A methionine, with its flexible, oily side chain, sits on a helix of the target, a polymerase beta nucleotidyltransferase domain-containing protein from the Terrabacteria group. The binder is a 72-residue helical minibinder. All structures and outcomes here are computed predictions, not laboratory measurements.

Target sequence: MAVERTQLDDLVGKAVRLLRERIRVDAVFLFGSQVTGETHEHSDLDIAIFSREADQLGLIGRMKLGARLQQACGDIIEPHFFPAWALEDPPRGSLAEHVIKTGRRMA

Starting binder: QLTEEEREARRIFKNFRILIKQLEYNIYSGVGPEYIKEIIRILKEIFKELDYESEEVSKFRKEFEKILKKLQ

Computed backbone of the complex, before any changes:
Amino acid sequence: MAVERTQLDDLVGKAVRLLRERIRVDAVFLFGSQVTGETHEHSDLDIAIFSREADQLGLIGRMKLGARLQQACGDIIEPHFFPAWALEDPPRGSLAEHVIKTGRRMA
Amino acid sequence: QLTEEEREARRIFKNFRILIKQLEYNIYSGVGPEYIKEIIRILKEIFKELDYESEEVSKFRKEFEKILKKLQ
Repeated sequence: MAVERTQLDDLVGKAVRLLRERIRVDAVFLFGSQVTGETHEHSDLDIAIFSREADQLGLIGRMKLGARLQQACGDIIEPHFFPAWALEDPPRGSLAEHVIKTGRRMA
Repeated sequence: QLTEEEREARRIFKNFRILIKQLEYNIYSGVGPEYIKEIIRILKEIFKELDYESEEVSKFRKEFEKILKKLQ
């Protein structure tokens, strides 16, 4: 079920505040089914986080931060972490490029 | 109604699926020997943190075994 726009803004805002307590946040995009409108029951909320500190987290760090976001902000959140350079020069055909082309910037 | 332990397992599993989806999407740069080592390390850490048995943990283990087989 799609989240109301006001509730979505509040939820993403809370997520960004929590993220900024741990890493630099260069951009946040909403993408996927919530943006395209192709939702099925209990569709997830895909957010893309571009951060100059994403590589420093490593895979374990990204998983732990993602779980913390979900614990605080809701289990429907699906965080996807990208390096900040992908904002300026996303690899052709990459998920980062797809997010930038089709997503909605929230921060 | 899910217990807190079951909710934690679902969150960890969901974030692992997110990592795999990203690797599959970017497969050329993300599916090297170093990424496979990291996934195995993550799996070991996850099972160490899920030191309890439940239906969700069992489902999680089966999904991981399938993913590891695909990455070989």

Each design is compared with the baseline, the best binder so far, and all substitutions are in the binder.

The first design makes R11M and K21R on helix 1. The starting binder has no reliable placement on the target, so neither old residue has known partners. Engineered into the baseline, the pair loosens predicted binding. The placement stays uncertain, leaving no contacts to explain why.

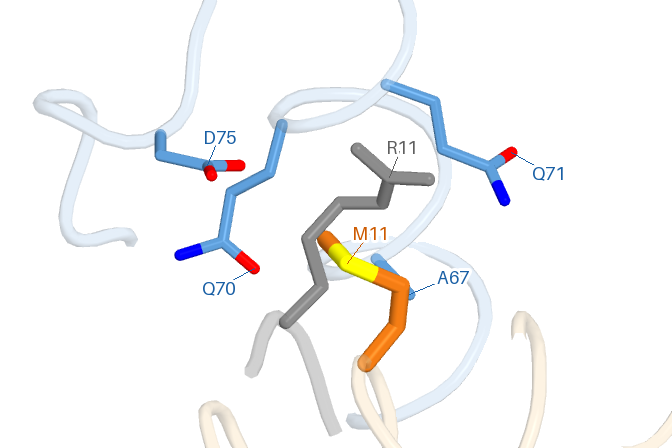
R11M near target A67, Q70, Q71 and D75, with the old side chain gray, the new one orange and target residues blue. Each close-up shows one of several predicted models, with close polar atoms joined by dashes; the text goes by what most predictions agree on, which may be fewer bonds.

Next come R11Y and, on helix 2, E38D, again at positions without known partners. With these in place, predicted binding falls. This binder also fails to settle, so the cause is unclear.

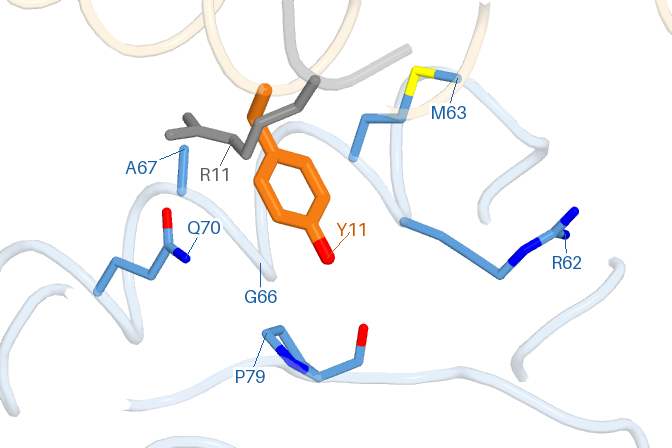
R11Y near target M63, A67 and Q70, with the old binder laid onto the new pose.

L19G and Y25I trim helix 1 side chains whose contacts are likewise undefined. This variant, set against the baseline, is a weaker binder in the prediction. No dependable pose emerges, though glycine generally destabilizes helices and may do so here.

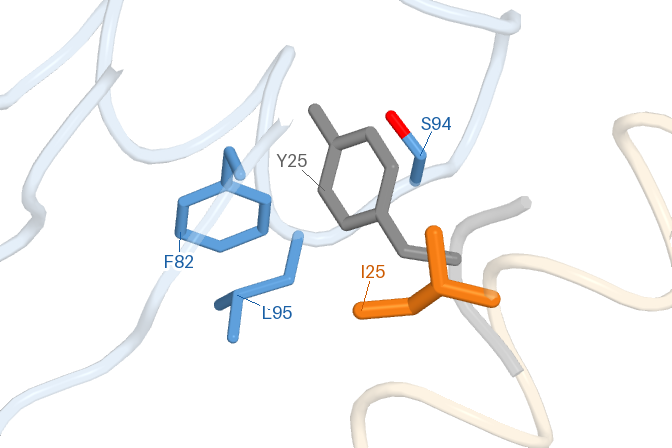
Y25I near target F82, S94 and L95, with the old binder laid onto the new pose.

E8W on helix 1 and I42E on helix 2 replace residues that also lack assigned partners. Grafting them onto the baseline improves its predicted grip, and both are carried forward. A defined pose appears, with W8 against target A67 and R68, and E42 against target L59. Tryptophan's broad ring plausibly suits the small alanine and the arginine's hydrocarbon stem, but either substitution could be responsible.

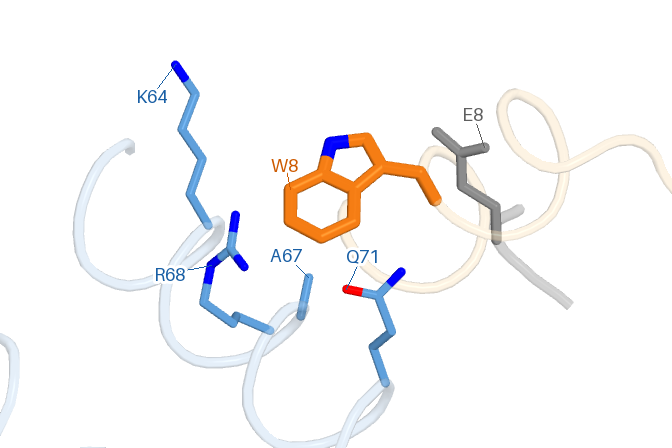
E8W with target K64, A67, R68 and Q71.

N15G, F16M, Q22E and S29R all lie on helix 1. N15 and F16 touch target M63, and N15 also meets target G66 and hydrogen-bonds to Q70. Q22 touches target L95, while S29 bonds to the backbone of target G93. When these substitutions are introduced, the modelled complex is weaker. M16 and R29 keep the old contacts and E22 adds a hydrogen bond to target H80, but G15 only grazes target M63. Losing the asparagine's contacts may outweigh any gain.

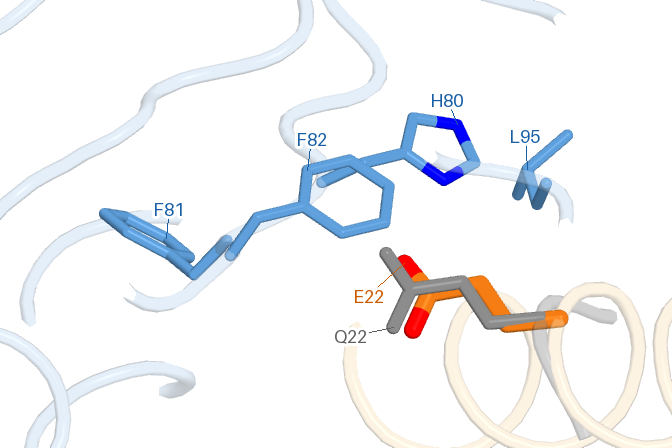
Q22E with target H80, F81, F82 and L95.

Q22F and N26K alter neighbors at target L95, where Q22 rests and N26 hydrogen-bonds to the backbone. Engineered into the baseline, they greatly loosen predicted binding. The binder no longer finds a reliable position. A bulky ring and a long, charged lysine may fit poorly where polar amides sat.

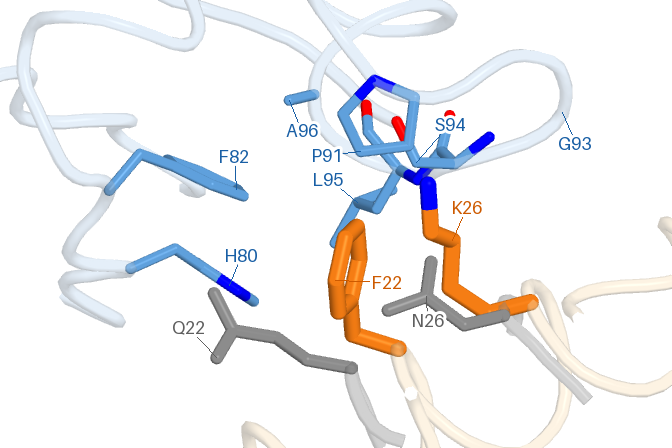
Q22F and N26K near target H80, G93 and L95, with the variant laid onto the earlier design's pose.

The next design combines F16Y, S29L, Y35K and F60L. F16 touches target M63, S29 bonds to target G93, Y35 on helix 2 meets target P91, and F60 on helix 3 has no lasting partner. With these in place, predicted binding falls. Y16 still meets target M63 and L29 lies against target G93 and S94, but leucine's side chain cannot supply the hydrogen bond. K35 drops its contact and L60 makes none. The lost bond and ring contact are both plausible causes.

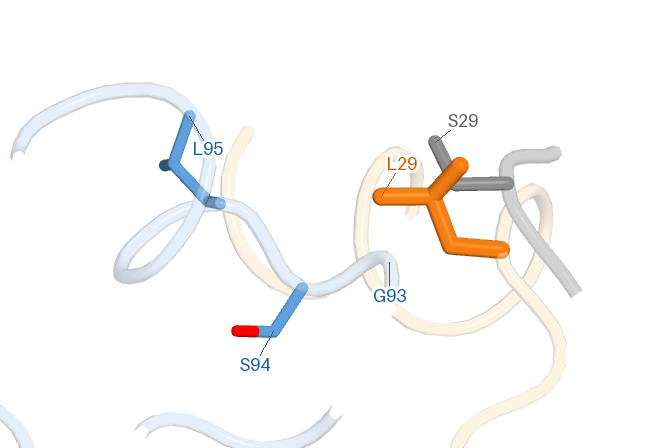
S29L with target G93, S94 and L95.

L19I changes a leucine touching target L59 and M63, and Q22E changes the glutamine at target L95. The variant is predicted to be a much stronger binder and becomes the baseline. I19 keeps the same partners, E22 adds a hydrogen bond to target H80, and binder E42 gains one to the backbone of target L59. A carboxylate is a good acceptor for histidine, but Q22E also appeared in a losing combination, and isoleucine's shape may contribute.

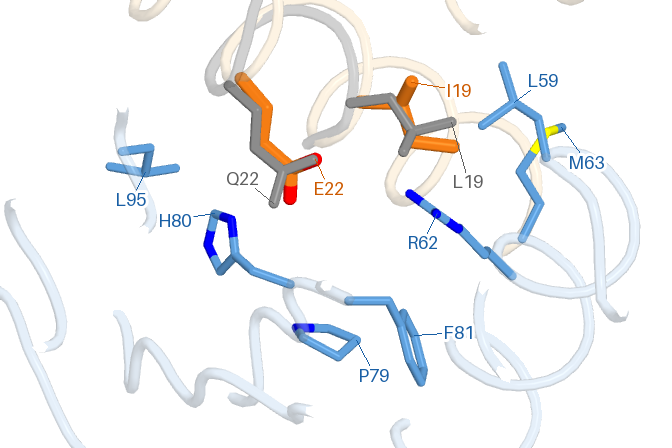
Q22E and L19I with target L59, M63, H80 and L95.

I12T, Y35N, L43F and I46E follow. I12 touches target M63, K64 and A67, and Y35 touches target W85 and P91. On helix 2, L43 meets target L59, while I46 meets target L59 and I60. Grafting these onto the baseline sharply loosens its predicted grip. T12 retains only target M63, and N35 loses its partners. F43 adds target M63, while E46 sits against target I60 and M63. Polar groups on this greasy patch probably cost more than they return.

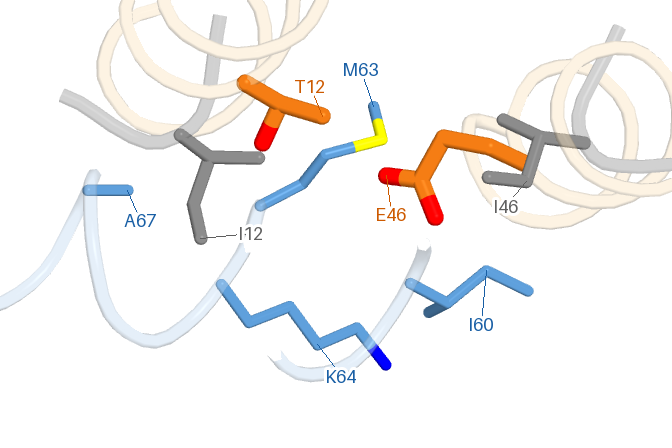
I46E and I12T with target I60, M63, K64 and A67, with the old binder laid onto the new pose.

F16W enlarges the ring at target M63, and Y25M removes one spanning target S94, L95 and H98. When they are introduced, the modelled complex is much weaker. W16 still touches target M63, but M25 holds only target L95. Methionine probably cannot cover the same surface as tyrosine, and tryptophan may add crowding.

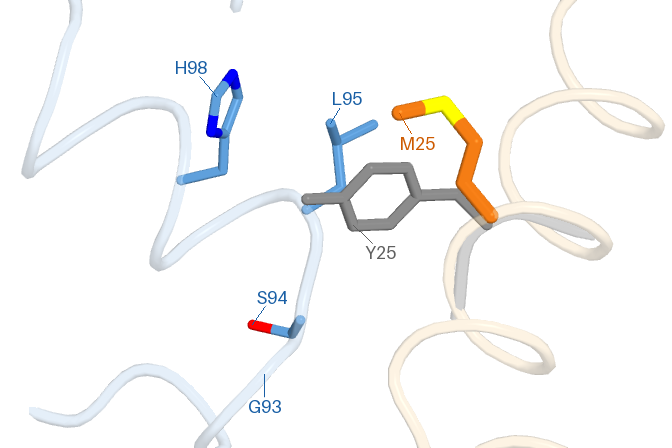
Y25M with target G93, S94, L95 and H98.

F16M now accompanies I39A, E56V and F60N. F16 touches target M63, I39 on helix 2 brushes target L59, and E56 and F60 on helix 3 have no regular partners. Engineered into the baseline, the set tightens predicted binding and is carried forward. The substituted positions keep much the same contacts. Elsewhere, binder L43 and I46 reach target M63 and binder E45 reaches target I60, although I12 leaves target A67 and I19 leaves target M63. Slimmer side chains may let helix 2 settle closer, but no substitution earns individual credit.

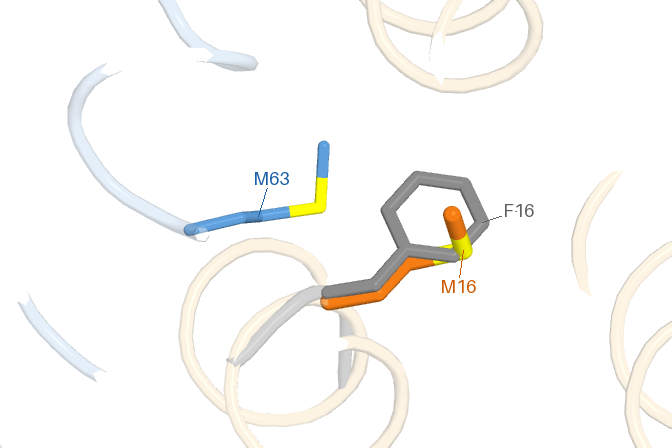
F16M with target M63.

I12L changes the isoleucine against target M63 and K64, while F47L changes a helix 2 residue with no persistent target contact. With both in place, predicted binding falls steeply. L12 keeps the same partners, but binder E42 loses its backbone bond, L43 leaves target M63 and E45 leaves target I60. Altered packing inside the binder may have shifted helix 2.

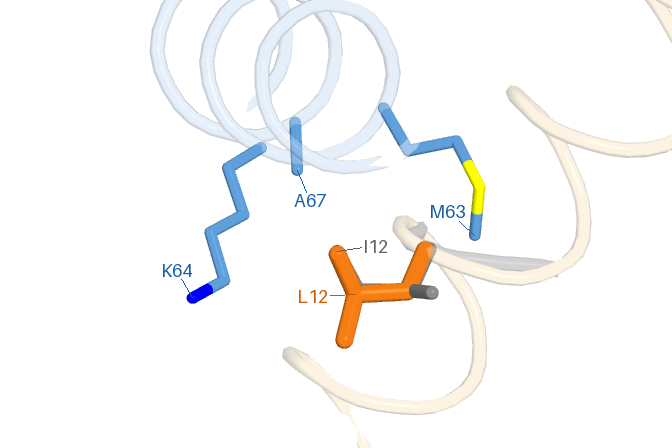
I12L with target M63, K64 and A67.

Another design pairs I12L, at target M63 and K64, with Q1H at the binder's tip, which has no stable target contact. This variant is predicted to be a far weaker binder. The contacts are unchanged and do not explain the drop. Because both leucine-containing designs fare badly, isoleucine's branching close to the backbone probably matters at position 12.

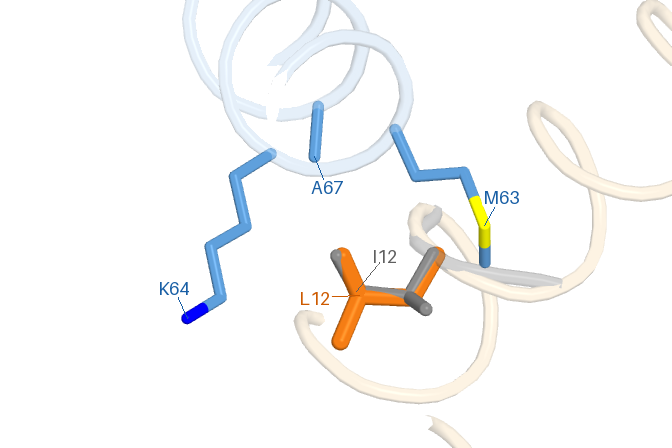
I12L with target M63, K64 and A67.

I27L on helix 1 and I40A on helix 2 replace residues that make no consistent contact with the target. Grafting them onto the baseline greatly loosens its predicted grip. Neither new residue gains a partner, while binder W8 leaves target K64, E42 loses its backbone bond and L43 leaves target M63. The isoleucines may brace the helices from behind the interface.

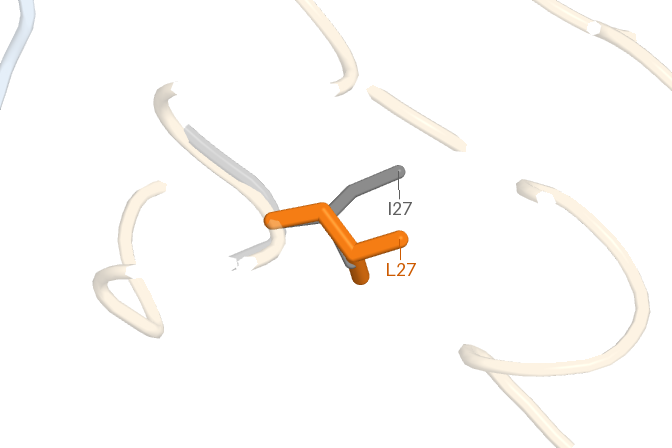
I27L, with no target residue close enough to be drawn.

R11M and I12F change adjacent residues. R11 lies along target A67, Q70 and Q71 and forms a salt bridge with target D75, while I12 meets target M63 and K64. When both are introduced, the modelled complex is much weaker. M11 keeps the packing but cannot form the salt bridge, F12 loses target K64, and helix 2 again sheds contacts. Both the missing charge and the ring's bulk could contribute.

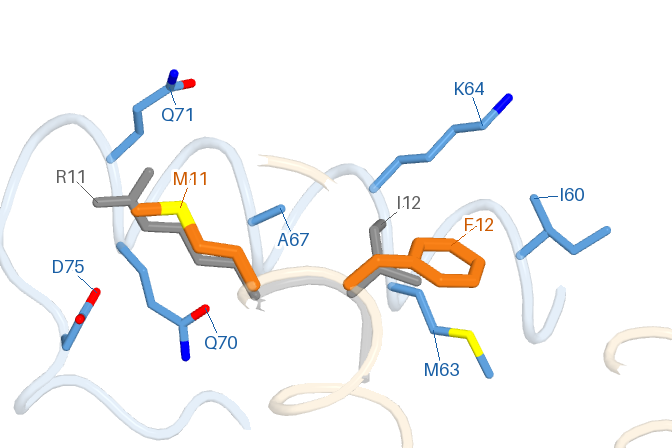
R11M and I12F with target M63, K64, A67, Q70 and D75.

W8A, N15L, V31W and L43F make up the next design. W8 covers target K64, A67 and R68, and N15 touches target M63 and G66 while bonding to Q70. V31, in a loop, has no lasting partner, and L43 meets target L59 and M63. Engineered into the baseline, these substitutions severely loosen predicted binding. The pose becomes unreliable. Removing the tryptophan's surface and the asparagine's hydrogen bond is a plausible cause, though the added rings may also interfere.

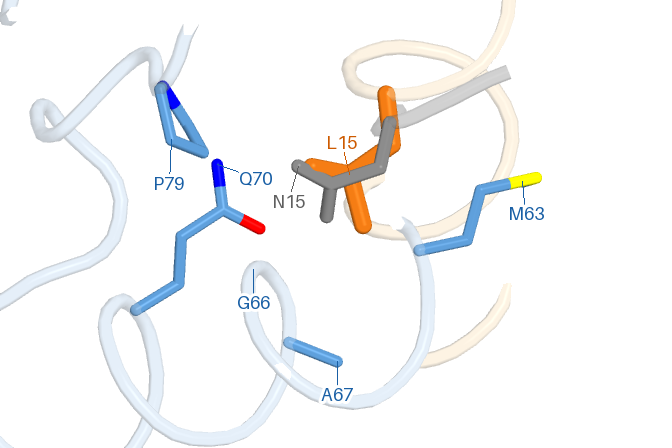
N15L with target M63, G66, A67, Q70 and P79.

The best design overall carries E8W, F16M, L19I, Q22E, I39A, I42E, E56V and F60N. It has a confidently modelled interface and is predicted to bind far better than the start.

Final binder: QLTEEERWARRIFKNMRIIIKELEYNIYSGVGPEYIKEAIRELKEIFKELDYESEVVSKNRKEFEKILKKLQ

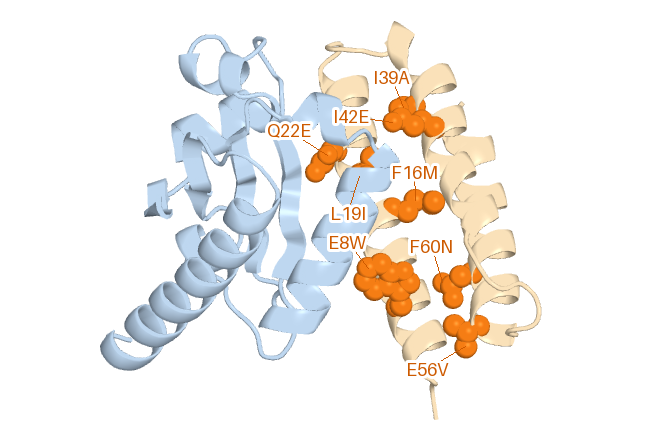
The whole final complex, with the target pale blue, the binder pale orange and side chains that differ from the start as orange spheres.

The predictions favor a closely fitted nonpolar surface over target L59, I60 and M63, supplied by binder I12, M16, I19, L43 and I46. On either side, they favor aromatic rings: binder W8 over target K64, A67 and R68, and binder Y25 over target S94, L95 and H98.

Around this packing, the favored design offers matched polar partners. Binder R11, K21 and E49 form salt bridges with target D75, E78 and K64, respectively. Binder N15 and E22 hydrogen-bond to target Q70 and H80, while N26, S29 and E42 bond to the target backbone at L95, G93 and L59.

Most of these preferences are inferred from combined substitutions. With that caution, the predictions argue against replacing binder I12, even with leucine, against putting charge at position 46, and against removing the flanking rings or the polar partners. They also discourage disturbing I27 and I40, which seem to support the interface without touching the target.